Designing a nanobody against a Malvaceae disease resistance protein

The target is a disease resistance protein from Malvaceae: MIGRGGSSVSMEYLKVSNFKELFDSSYNLSSLKFLSLMELTELRVIWNGSIQAVNFQNLTELNVGDSISLRYVFSPTIARNLPRLSVLRIFDCEELEQNIENDQTSSQHHLHPICFPSLAEVSIRDCENLKYLFPVTFAHGGILKLKTISLEKVSKLEQVFEGDEANVSKDEEKVIHLPQLTDLKLSELPNLMIFSPVSYHFVSPSLEDLKVGGCPNITTRFSVDSKQSVHAKTQASQSDDETIVEESAAAQGTTWPAGSDISWRAF

The starting nanobody, numbered sequentially along its chain, is: QVQLQESGGGLVQPGGSLRLSCAASGSIDNIAKMGWYRQAPGKQRELVAAIKRSGKADYADSVKGRFTISRDNAKNTVYLQMNSLKPEDTAVYYCTALTWDNFREYWGQGTQVTVSS

All structures and shifts in binding described here are computed predictions, and none has been checked by measurement.

Round 1. What does K56R, in the binder's CDR2, do to the starting design?

Result: It is predicted to strengthen binding greatly, and this design becomes the current lead. The starting nanobody cannot be placed reliably on the target, whereas R56 forms salt bridges with target D66 and E94. Arginine's broad charged tip may span these acids better than lysine can.

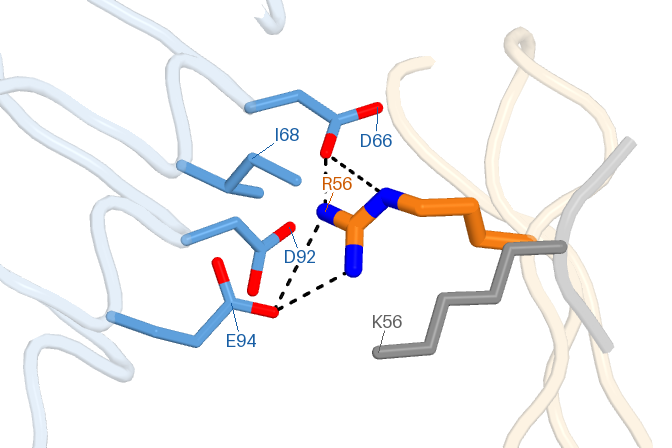
K56R beside target D66, I68, D92 and E94, with the old side chain gray, the new one orange and target residues blue. Each close-up shows one of several predicted models, with close polar atoms joined by dashes; a bond that most other predictions lack is treated as absent in the text.

Round 2. How does W100L+D101E+R104V, in CDR3, compare with the current lead?

Result: It underperforms by a wide margin in silico and is dropped. L100 still touches target M38, N63 and F91, E101 keeps the backbone hydrogen bond to target R89, and position 104 has no lasting contact either way. Binder F103, however, trades target I124 and R125 for R89. That shift or the smaller side chain at 100 may matter, but no change is isolated.

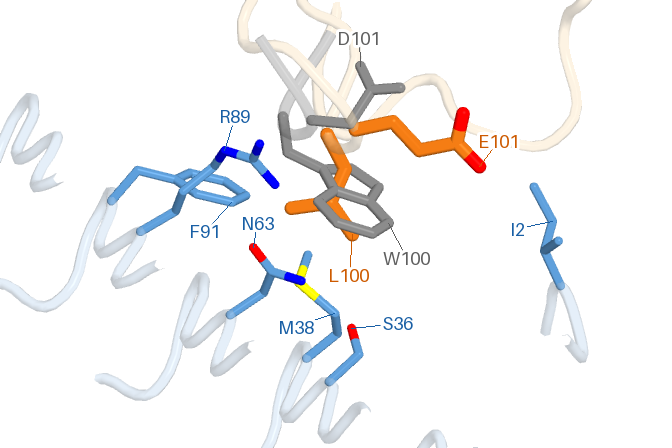
W100L and D101E near target M38, N63, R89 and F91.

Round 3. What follows from R56D+L98F+D101Y, spanning CDR2 and CDR3?

Result: The set is predicted to stabilize the complex and is carried forward. D56 gives up the salt bridges to target D66 and E94, while F98 adds target F91 to leucine's contact with R125. Y101 keeps the backbone bond to target R89. Elsewhere, binder K52 pairs with target D66, framework Y37 hydrogen-bonds to target K153, and binder F103 reaches target R89. Together these gains seem to outweigh the losses, which include binder S54's contacts with target E39 and D66.

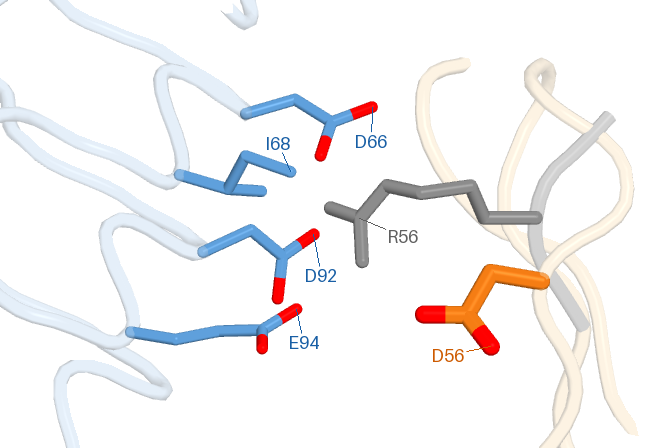
R56D near target D66, I68, D92 and E94.

Round 4. How does the binder fare with S54T+D56K+W100V?

Result: Binding is predicted to diminish, so the current lead stays. T54 meets target E39 and K56 forms a salt bridge with target E94. V100 retains target M38 and F91 but loses S36 and N63. The surface that tryptophan covered may be worth more than the CDR2 gains.

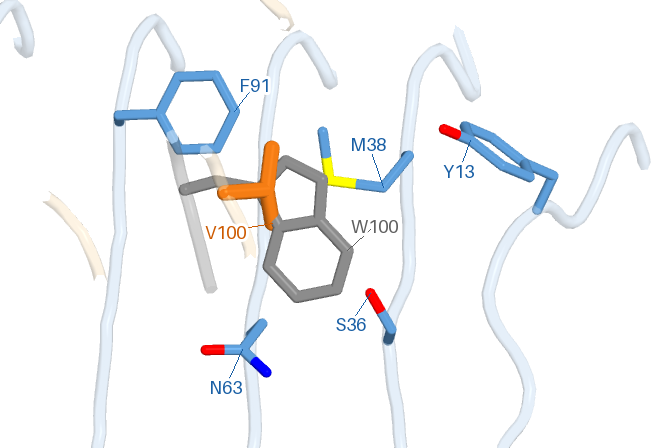
W100V near target S36, M38, N63 and F91.

Round 5. What happens when F103Y adds a hydroxyl to a CDR3 ring?

Result: The change is predicted to destabilize the complex severely and is not kept. F103 lies across target strand residues R89, I90, F91, S123, I124 and R125. Tyrosine hydrogen-bonds to the backbone of I90 and S123 but no longer rests against I90 or I124. The new bonds probably fail to repay the cost of burying a hydroxyl.

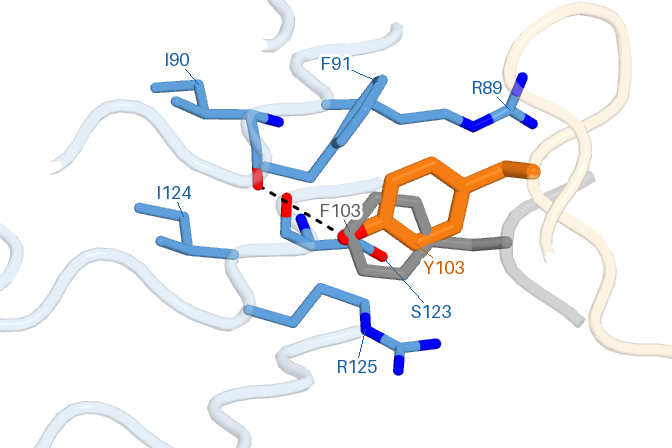
F103Y among target R89, I90, F91, S123, I124 and R125.

Round 6. What is the effect of D56R+E105D?

Result: The pair is predicted to boost binding and joins the current lead. Where D56 had no stable partner, R56 forms a salt bridge with target D66 and leans on I68, and binder S54 regains its hydrogen bond to D66. In CDR3, D105 preserves the salt bridge to target R125. Like charges also approach each other, binder D105 near target E152 and binder K33 near target R125. Arginine plausibly suits the acidic patch better than aspartate, though the two changes cannot be separated here.

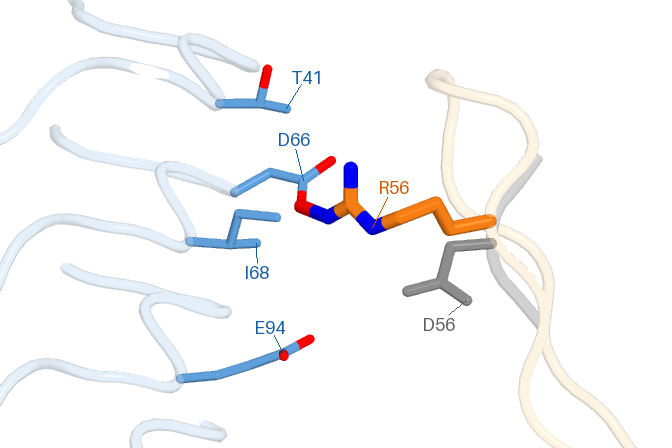
D56R near target T41, D66, I68 and E94.

Round 7. How does the interface respond to F98Y in CDR3?

Result: Binding is predicted to weaken sharply, and F98 stays. Y98 still touches target R125 but loses F91, while binder F103 loses target R89. The hydroxyl may push the ring out of a favorable aromatic contact.

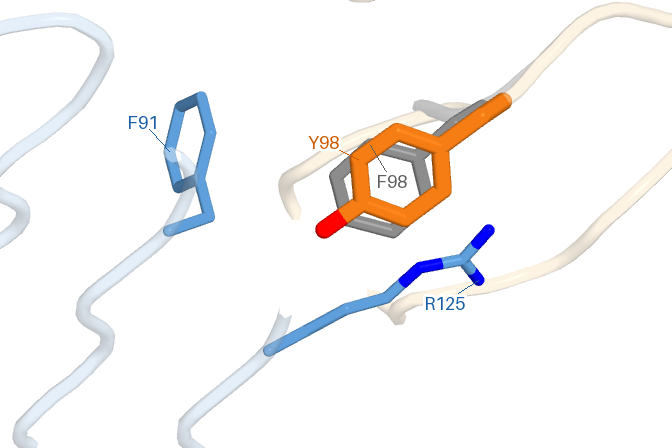
F98Y beside target F91 and R125.

Round 8. What comes of K52S+F98H+F103L?

Result: This design underperforms heavily in silico and is set aside. In the current lead, K52 touches target D66 and D92 and pairs with E94, while both phenylalanines meet target F91 and R125. The variant has no dependable binding position, so contacts cannot show which change is responsible.

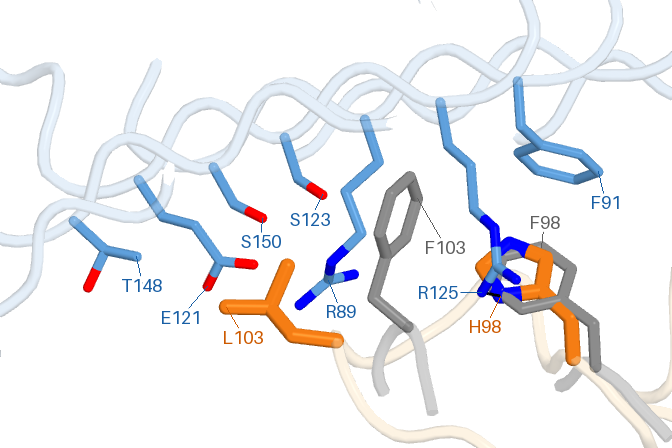
F103L and F98H with target R89, F91, S123 and R125.

Round 9. Which way does S54R+F103N move the prediction?

Result: It is predicted to diminish binding greatly and is discarded. R54 exchanges serine's hydrogen bond to target D66 for a salt bridge and backbone bond with E39, plus contact with T41. Binder K52 also gains a salt bridge to target D92. N103, however, retains only target S123 from phenylalanine's broad footprint, suggesting that polar gains in CDR2 cannot replace the ring.

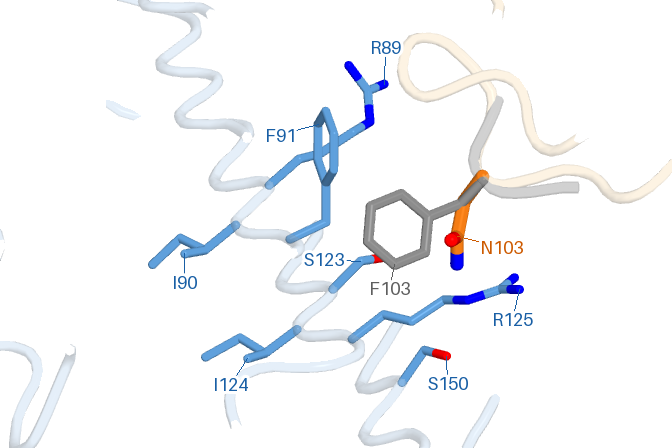
F103N among target R89, F91, S123, I124 and R125.

Round 10. What does a branched side chain do in F98I?

Result: The complex is predicted to be strongly destabilized, leaving the current lead in place. I98 keeps target R125 but misses F91. Binder F103 gains a backbone hydrogen bond to target R125, apparently too little to compensate.

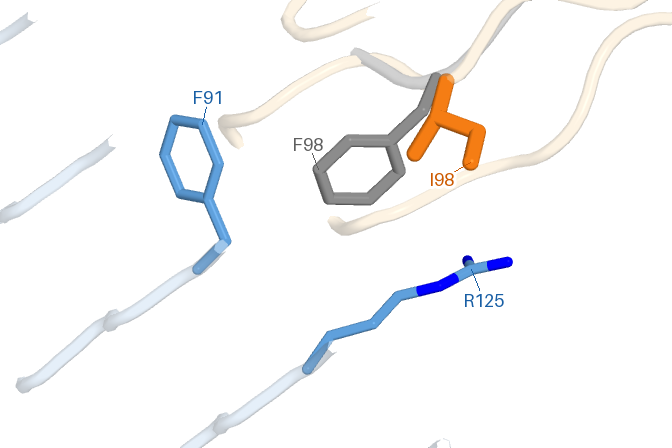
F98I beside target F91 and R125.

Round 11. How does A32I+F98Q+F103L, spanning CDR1 and CDR3, perform?

Result: It is predicted to weaken binding substantially and is not adopted. I32 touches target F91 just as alanine did. Q98 hydrogen-bonds to target R125 but loses F91. L103 makes a backbone bond to target R125 yet nestles only against F91 and S123, and binder S54 loses its bond to target D66. Removing both rings is a likely cause, though not an isolated one.

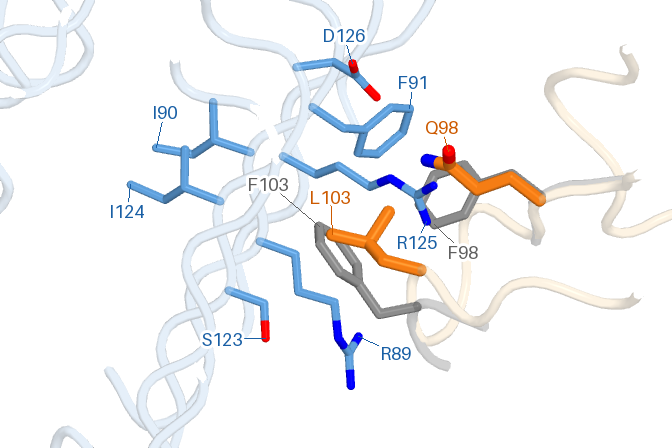
F103L and F98Q near target R89, F91, S123, I124 and R125.

Round 12. What happens when F98L restores the starting residue?

Result: The variant underperforms markedly in silico, so F98 remains. Leucine keeps target R125 without reaching F91, and binder F103 loses target R89, although binder R53 gains target E39. This single reversal supports the inference that L98F contributed to the gain in round 3.

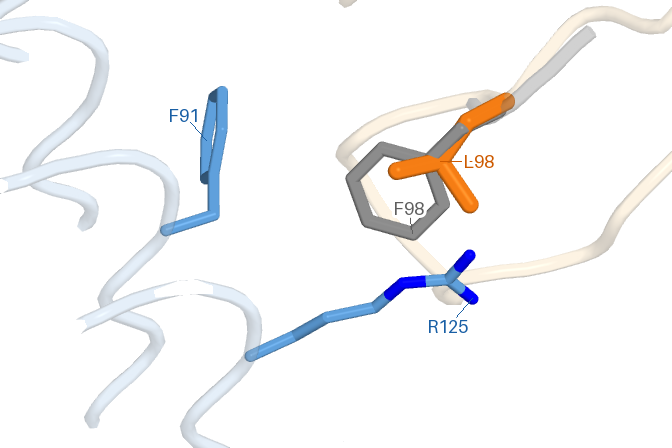
F98L beside target F91 and R125.

Round 13. What does A32D+F103M do?

Result: It is predicted to diminish binding and is left behind. D32 still touches target F91 but brings negative charge close to D66 and D92. M103 holds target R89, F91 and S123 while losing I124 and R125. Repulsion, reduced coverage or both could explain the outcome.

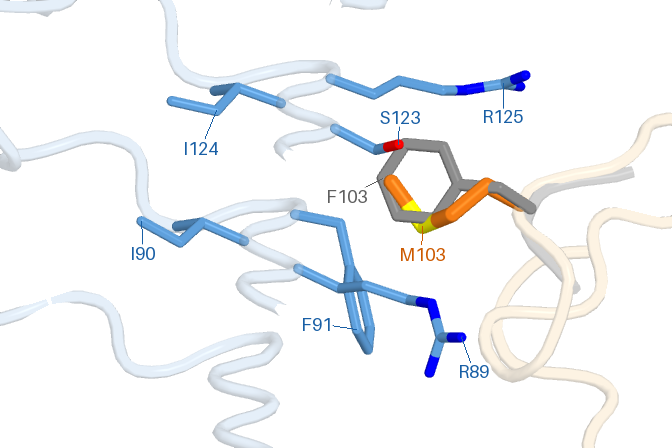
F103M among target R89, F91, S123, I124 and R125.

Round 14. How does K52T, in CDR2, compare with the current lead?

Result: It outperforms that design in silico and takes its place. T52 keeps contact with target D92 but gives up D66 and the salt bridge to E94. Its neighbors gain: R53 meets target E39, S54 adds a backbone hydrogen bond to target D66, and R56 settles against target E94. A shorter side chain may let the whole loop fit more closely.

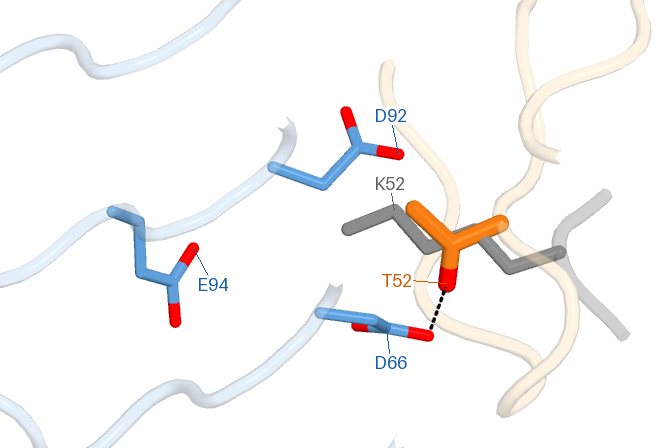
K52T near target D66, D92 and E94.

Round 15. With T52, R56 and D105 now present, what does F103Y do?

Result: It is predicted to weaken binding, and F103 is retained. Y103 hydrogen-bonds to the backbone of target I90, S123, I124 and R125 but loses close packing with F91 and I124. As in round 5, the site appears to prefer a nonpolar ring over added hydrogen bonds.

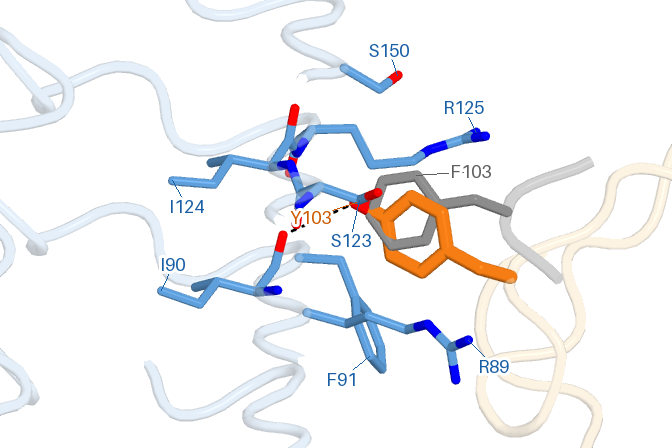
F103Y among target R89, I90, F91, S123, I124 and R125.

The best design overall comes from round 14 and carries K52T+K56R+L98F+D101Y+E105D. It far outperforms the start in silico and has a confidently modelled interface.

Its sequence is: QVQLQESGGGLVQPGGSLRLSCAASGSIDNIAKMGWYRQAPGKQRELVAAITRSGRADYADSVKGRFTISRDNAKNTVYLQMNSLKPEDTAVYYCTAFTWYNFRDYWGQGTQVTVSS

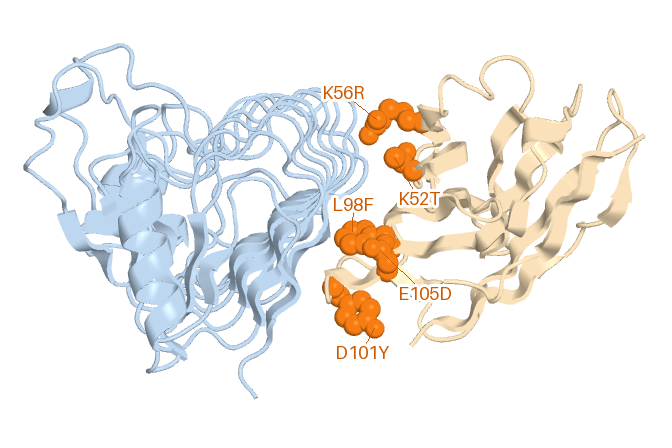
The whole final complex, with the target pale blue, the binder pale orange and side chains that differ from the start as orange spheres.

Against this target, the predictions favor an aromatic CDR3 laid across the strands around target F91 and R125. Phenylalanine at binder positions 98 and 103 has the clearest support. W100 covers target M38, N63 and F91, although its replacements were tested only alongside other changes. Position 101 bonds to target R89 through the backbone with every side chain tried, while binder D105 pairs with target R125 and binder Y37 hydrogen-bonds to target K153.

Facing the target's acidic loops, the predictions favor well-placed positive charges with small neighbors. Binder R56 pairs with target D66 and E94, binder R53 with target E39, and binder K33 with target D92 and D126, alongside compact T52, S54 and A32. They disfavor tyrosine or smaller side chains at 98 and 103 and, less certainly, a smaller residue at 100 or an acid at 32. In these models, added polar contacts do not make up for lost aromatic packing.